# Mutating a minibinder against a DUF3168 domain-containing protein

The target is a DUF3168 domain-containing protein from Rheinheimera.

Target sequence: MSDAAPIEFTIRDYLLAQPEIQALVVDRITPVYPDEDAEFPYIIYQASKPKRQRDLDGEKSDIGDFVMTFKLVAENFVQLKLLVKEVTTALEDCTDANDHYAFINIDVEEVDQEGDPEQLWVSSDLVSEITFKYMS

Starting minibinder: MFRAREIAREAKEEFEEFMKESSSPEDREEIRLYFFWFLHQVIFYARKLEKVPDPEDREEAEEEFNERLELILKVFIRRGREIVRRSR

Predicted starting complex, target first:
Amino acid sequence: MSDAAPIEFTIRDYLLAQPEIQALVVDRITPVYPDEDAEFPYIIYQASKPKRQRDLDGEKSDIGDFVMTFKLVAENFVQLKLLVKEVTTALEDCTDANDHYAFINIDVEEVDQEGDPEQLWVSSDLVSEITFKYMS
Amino acid sequence: MFRAREIAREAKEEFEEFMKESSSPEDREEIRLYFFWFLHQVIFYARKLEKVPDPEDREEAEEEFNERLELILKVFIRRGREIVRRSR
């Protein structure tokens, strides 16, 4: 049995626990691709491999970093604007911890919006830089 | 029963109070965005309920949709209060 679930699942579960996120997406936060026939709005995510910081002697510390990218997809601009606001707020307020990880800092940057006029959806990407501590 | 009208009436009353209490055009616009989102959700669930043909399934859907709209109302009210409070 693996020792721990991927760290991005901790962030996903944290977001799903927020009433503000539930009100917008219900439970529609999935890796890489949305579920088939997903209703708007939804969130998809990808995460880089976590890397431990090294000290001056080259020894691995208990502090790690990774990048998590969220694609927020909505049916209209109002829905997207609220989704961006609520996800950004939740991530920036996150100081959660579990048996494996304690989050120290999450910096979020919204990148350009896009839309598909034939399919009538709009989206934004959020790039989050996450610093965390490995727990014993 | 589907309680969308009751929930919408409560949201409208709160919206009107938030608009009276807000101090800036930016705050008012943010409150409007949440309120328009809320109204869209009411319409969305009303339409979704119309597509449920079986009476027993419809009764279950009504309970689920009422819970969804009540959550959405709570989020609207909490954010509206937060916006008004930060202006003071």

All structures here are computed, and the binding outcomes are judged from those models rather than measured.

Mutant 1. Changing the binder's tryptophan 37 to phenylalanine and lysine 48 to glutamate, both in helix 2, leaves predicted affinity about the same. The smaller ring keeps target Leu24 and Leu82 and exchanges Ala23 for Gln79. Position 48 turns a salt bridge with target Glu39 into a meeting of like charges, and binder Arg68 loses its hydrogen bonds to the backbone of target Gln22 and Ala23. The mutations could be individually neutral or could offset each other. The starting design remains the incumbent, the best so far.

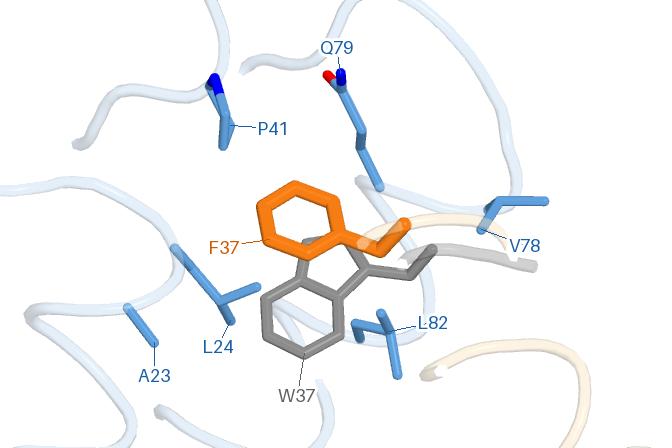
Tryptophan 37 to phenylalanine, with the old side chain in gray, the new in orange, and target residues including Ala23, Leu24, Gln79 and Leu82 in blue. Only one of the repeated predictions is pictured each time, with dashes for its possible hydrogen bonds; the description keeps to bonds found in a majority of the models.

Mutant 2. Leucine 71 to phenylalanine, in the binder's helix 3, is predicted to impair binding severely. The ring keeps leucine's contacts with target Gln22 and Ala23 and adds Pro19, while binder Arg68 slips off target Val26. These small shifts hardly explain the loss, though a bulky ring may sit poorly against this target helix.

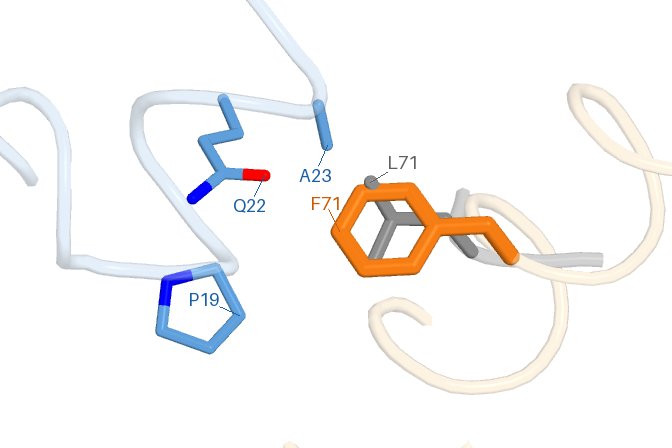
Leucine 71 to phenylalanine beside target Pro19, Gln22 and Ala23.

Mutant 3. With arginine 88 to glutamine, at the binder's C-terminus, the modelled interaction is essentially unchanged. Neither side chain makes lasting contact with the target, which probably explains why the charge is dispensable.

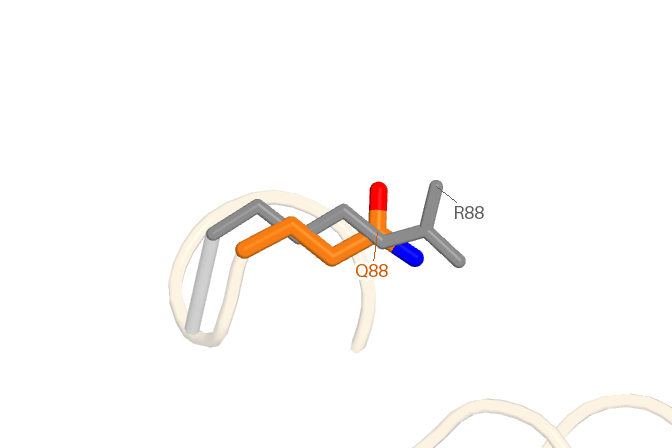
Arginine 88 to glutamine, with no target residue near enough to draw.

Mutant 4. Predicted affinity decreases on mutating glutamate 30 to alanine in helix 2. The glutamate forms a salt bridge with target Lys85, whereas alanine is short, uncharged and makes no stable contact. Binder Leu71 picks up target Pro19, apparently too little to replace the charge pair.

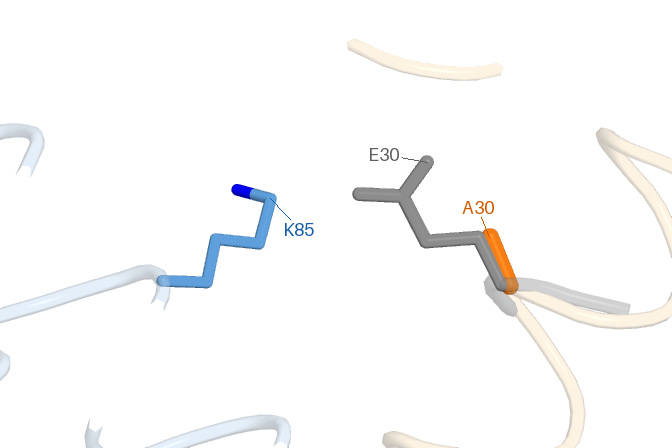
Glutamate 30 to alanine near target Lys85.

Mutant 5. Arginine 79 to lysine, in helix 3, makes the modelled interface deteriorate sharply. Arginine lies against target Glu20 and forms salt bridges with it and Glu86; with lysine, the binder cannot be placed reliably. Positive charge alone seems insufficient, perhaps because lysine lacks the reach and the broad hydrogen-bonding surface of arginine's guanidinium group.

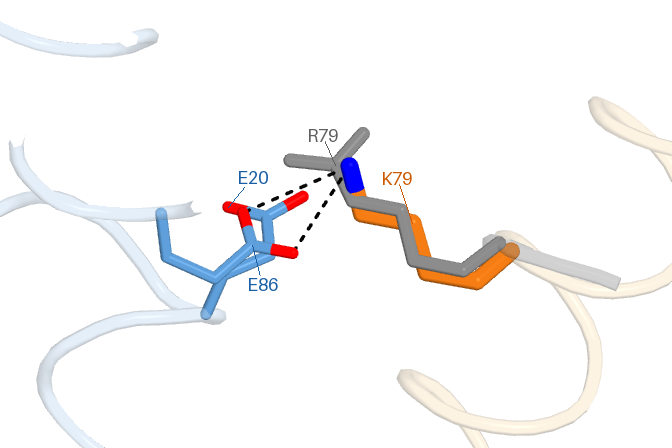
Arginine 79 to lysine with target Glu20 and Glu86.

Mutant 6. Phenylalanine 44 to tyrosine in helix 2, together with leucine 71 to serine, gives a much weaker modelled interaction. In the incumbent, Phe44 only grazes target Glu39, while Leu71 rests against target Gln22 and Ala23. The mutant has no dependable docking arrangement. Losing leucine's nonpolar surface is a plausible cause, but the tyrosine may share the blame.

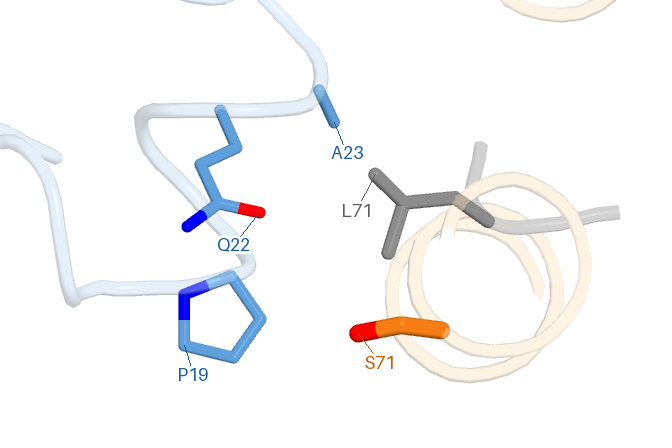
Leucine 71 to serine beside target Pro19, Gln22 and Ala23.

Mutant 7. Mutating arginine 68 to leucine in helix 3 greatly decreases predicted affinity. The arginine hydrogen-bonds to the backbone of target Gln22 and Ala23 and leans on Val26, where a target helix gives way to a loop. Backbone carbonyls at a helix end welcome hydrogen-bond donors. Leucine's side chain has none, which may be why the binder's position becomes uncertain.

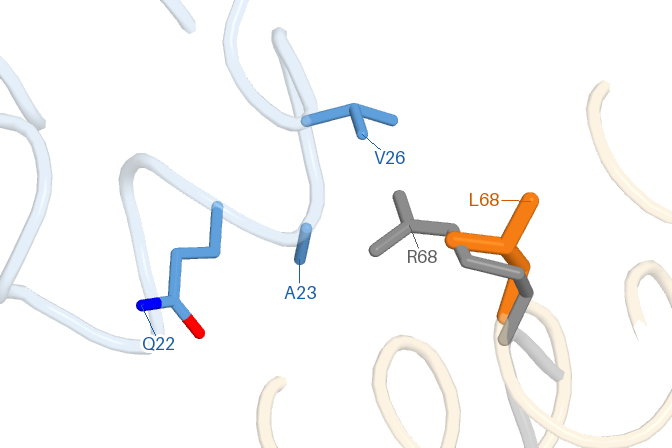
Arginine 68 to leucine near target Gln22, Ala23 and Val26.

Mutant 8. Arginine 79 to tyrosine is predicted to impair binding heavily. Tyrosine can donate a hydrogen bond, but it cannot reproduce the salt bridges to target Glu20 and Glu86, and no convincing complex emerges. Taken with the lysine result, this suggests that the site needs arginine's charge and shape together.

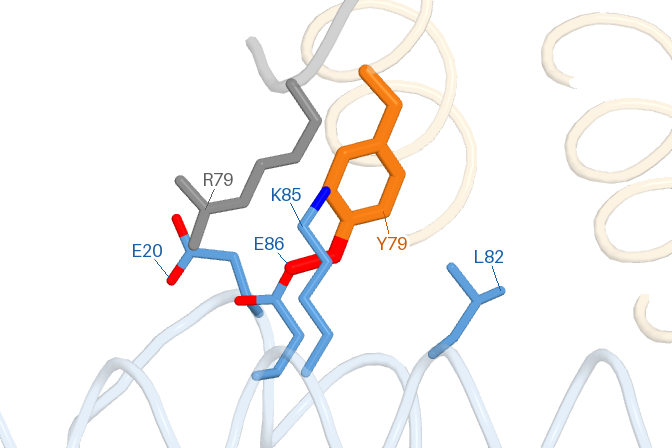
Arginine 79 to tyrosine among target Glu20, Leu82, Lys85 and Glu86.

Mutant 9. The modelled interface holds steady with leucine 33 to threonine in helix 2. Leucine touches target Val78, Lys81 and Leu82; threonine keeps only Leu82, and binder Leu71 gains target Pro19. A large hydrophobic side chain thus appears unnecessary at position 33. With no clear gain, the starting design is still the incumbent.

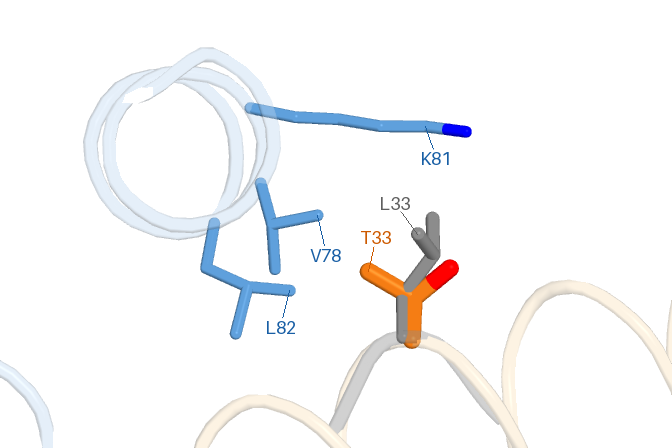
Leucine 33 to threonine beside target Val78, Lys81 and Leu82.

Mutant 10. For valine 75 to alanine, in helix 3, predicted affinity decreases steeply. Valine nestles against target Glu20 and Ala23, and the alanine mutant finds no trustworthy placement. The branched side chain probably fills space between the helices that a methyl group leaves empty.

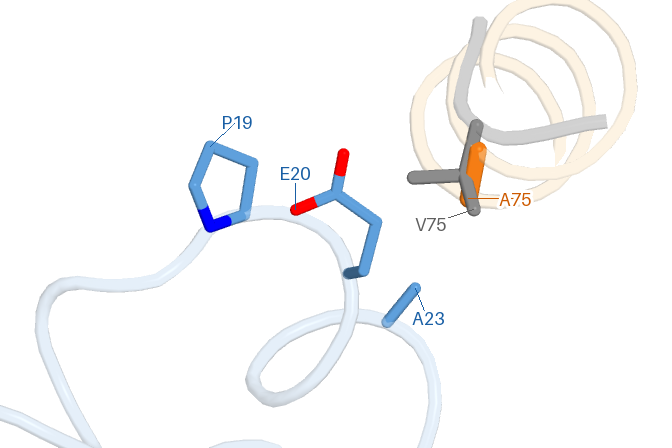
Valine 75 to alanine facing target Pro19, Glu20 and Ala23.

Mutant 11. Arginine 68 to isoleucine makes the modelled interaction far weaker. Like leucine, isoleucine could offer nonpolar surface to target Val26 but no side-chain hydrogen bonds to the backbone of Gln22 and Ala23. The binding mode is again unresolved, suggesting that a different hydrophobic shape cannot substitute for polarity.

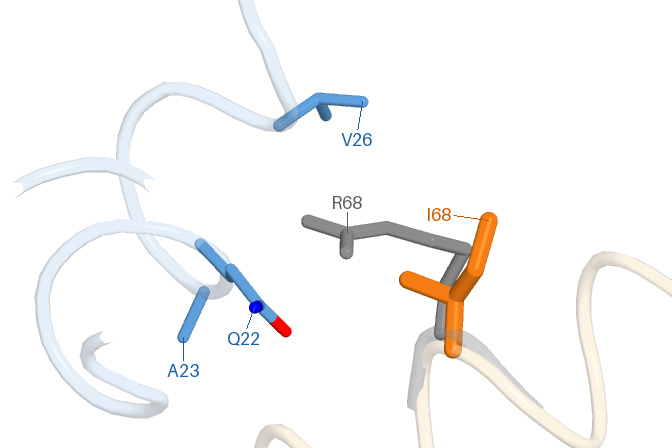
Arginine 68 to isoleucine, overlaid on the earlier design's pose, with target Gln22, Ala23 and Val26.

Mutant 12. When histidine 40 to lysine in helix 2 is combined with arginine 68 to methionine, the modelled interface deteriorates badly. His40 merely brushes target Asn76 in the incumbent, whereas Arg68 bonds to the target backbone. Methionine is long and flexible but is not a donor. The lack of a reliable complex matches the other nonpolar replacements at 68, although the lysine's effect cannot be separated.

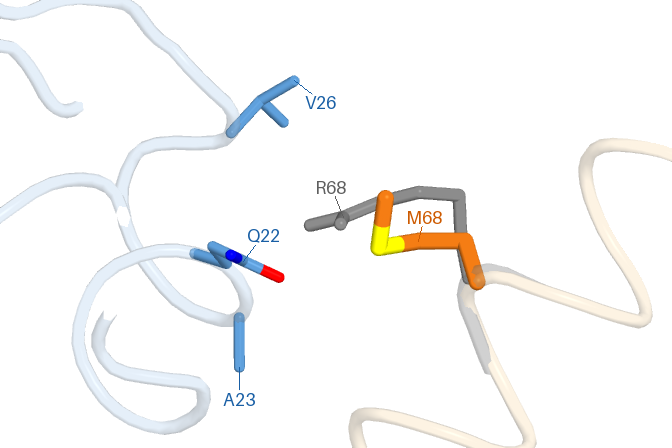
Arginine 68 to methionine, superimposed on the earlier design's pose, with target Gln22, Ala23 and Val26.

Mutant 13. Leucine 33 to aspartate is predicted to improve binding. Aspartate stays against target Val78, gives up Leu82, and replaces leucine's simple contact with Lys81 by a salt bridge. Elsewhere, binder Phe36 meets target Val78 and binder Leu71 meets target Pro19. Since threonine also brings the Pro19 contact without a benefit, the new charge pair is the likelier explanation. This mutant becomes the incumbent.

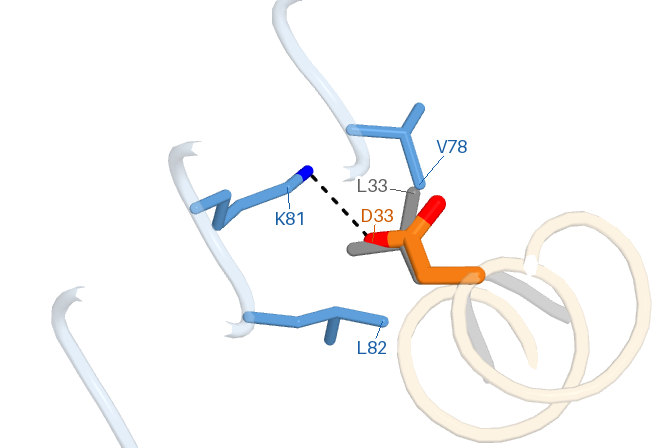
Leucine 33 to aspartate with target Val78, Lys81 and Leu82.

Mutant 14. Leucine 71 to phenylalanine, now alongside Asp33, causes a large decrease in predicted affinity. Leucine and phenylalanine both touch target Pro19, Gln22 and Ala23. Binder Ile72 loses target Ala23, while binder Glu30, Arg68 and Val75 gain contacts with target Lys85, Ala23 and Pro19, respectively. The contacts do not account for the drop, but its recurrence suggests that the ring fits poorly.

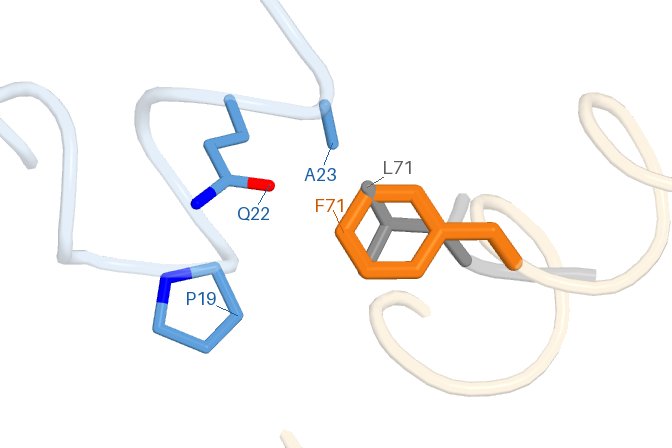
Leucine 71 to phenylalanine in the Asp33 design, beside target Pro19, Gln22 and Ala23.

Mutant 15. The modelled interaction gets stronger with tryptophan 37 to phenylalanine alone. The new ring retains target Ala23, Leu24 and Leu82 and adds Gln79. Binder Asp33 gains target Leu82 and binder Phe44 settles against target Glu39, though binder Arg68 loses its hydrogen bond to target Gln22. A smaller ring may seat helix 2 more snugly. In mutant 1, Glu48 may have masked this benefit, but that design also lacked Asp33. Phe37 joins Asp33 in the incumbent.

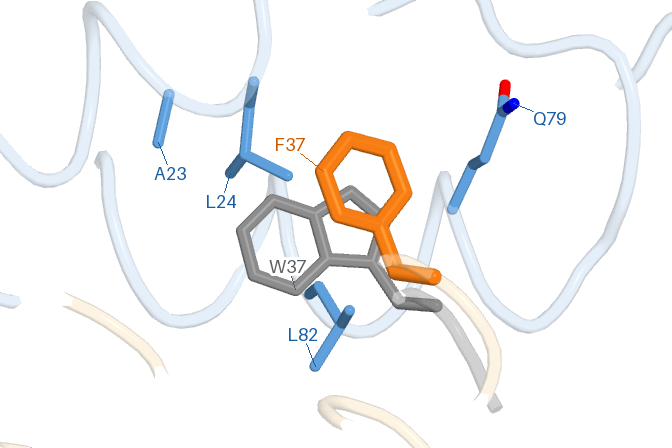
Tryptophan 37 to phenylalanine among target Ala23, Leu24, Gln79 and Leu82.

Mutant 16. With phenylalanine 36 to glutamate in helix 2 and arginine 68 to glutamine, predicted affinity increases. Position 36 goes from resting on target Val78 to scarcely reaching it. By this stage Arg68 holds only target Val26; glutamine keeps that contact and restores the hydrogen bonds to the backbone of Gln22 and Ala23. Its amide supplies the donor missing from leucine, isoleucine and methionine, a plausible advantage, but neither mutation is tested alone. Both enter the incumbent.

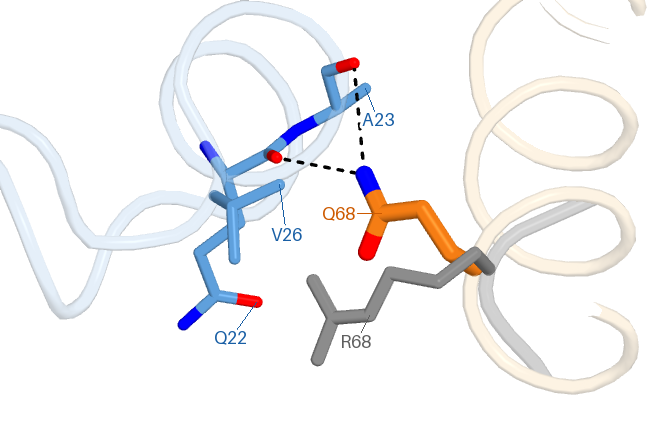
Arginine 68 to glutamine near target Gln22, Ala23 and Val26.

Mutant 17. Histidine 40 to asparagine has no appreciable effect on predicted affinity. In the incumbent, histidine lies against target Glu75 and hydrogen-bonds to it, while asparagine makes no persistent contact. An unfavorable approach of binder Arg79 to target Lys85 also disappears. Either the changes cancel or the hydrogen bond is worth little. His40 stays.

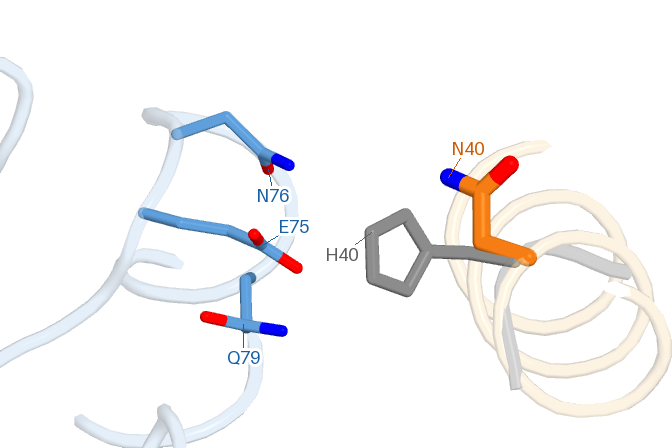
Histidine 40 to asparagine near target Glu75, Asn76 and Gln79.

Mutant 18. After phenylalanine 44 to valine, the modelled interface is about as good as before. The shorter side chain no longer reaches target Glu39, so the ring's contact with this charged loop residue seems to contribute little. The incumbent keeps Phe44.

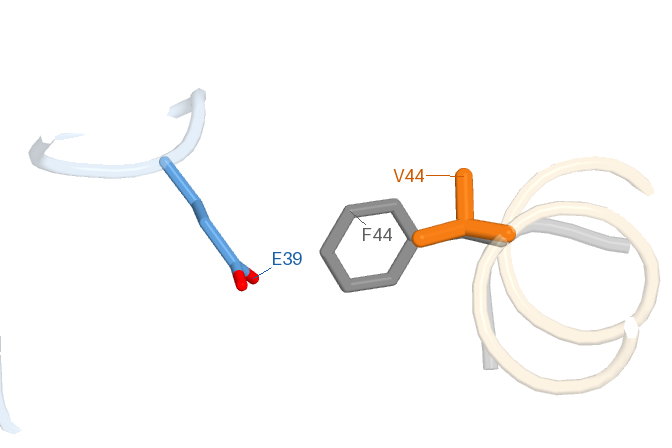
Phenylalanine 44 to valine near target Glu39.

Mutant 19. Reverting phenylalanine 37 to tryptophan is predicted to impair binding substantially. Tryptophan still touches target Ala23, Leu24 and Leu82 but loses Gln79. Binder Glu29 loses a salt bridge with target Lys81, and binder Gln68 loses its hydrogen bond to target Ala23 and its contact with Val26. Losses on both helices suggest that the larger ring shifts the whole binder. Phe37 is retained.

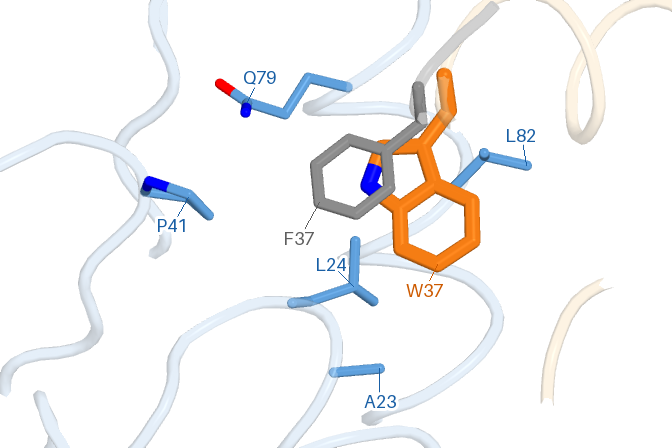
Phenylalanine 37 to tryptophan among target Ala23, Leu24, Pro41, Gln79 and Leu82.

The best design is mutant 16, carrying leucine 33 to aspartate, phenylalanine 36 to glutamate, tryptophan 37 to phenylalanine and arginine 68 to glutamine. Its interface is modelled with confidence, and its predicted affinity is far higher than that of the starting design.

Final sequence: MFRAREIAREAKEEFEEFMKESSSPEDREEIRDYFEFFLHQVIFYARKLEKVPDPEDREEAEEEFNEQLELILKVFIRRGREIVRRSR

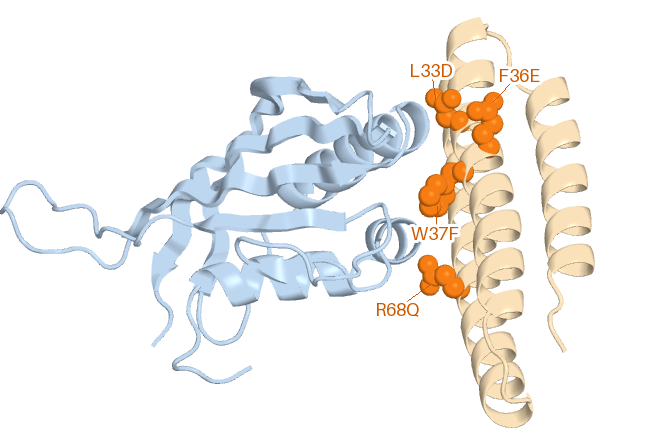
The whole final complex, with the target in pale blue, the binder in pale orange and the side chains that differ from the start as orange spheres.

On binder helix 2, the predictions favor phenylalanine over tryptophan at 37, against target Ala23, Leu24, Gln79 and Leu82. Nearby they favor acidic side chains, with Asp33 paired to target Lys81 and Glu30 to target Lys85. Binder Glu29 and Tyr34 also engage this target helix, although neither is mutated.

On helix 3, they favor a hydrogen-bond donor such as glutamine at 68 for the backbone of target Gln22 and Ala23, and medium-sized aliphatic side chains, Leu71 and Val75, over target Pro19 and Ala23. Position 79 prefers arginine, which pairs with target Glu86 in the final model.

The predictions disfavor nonpolar residues at 68, phenylalanine at 71, alanine at 30 or 75, and lysine or tyrosine at 79. Positions 40, 44 and 88 each tolerate a substitution and appear to carry less of the interface.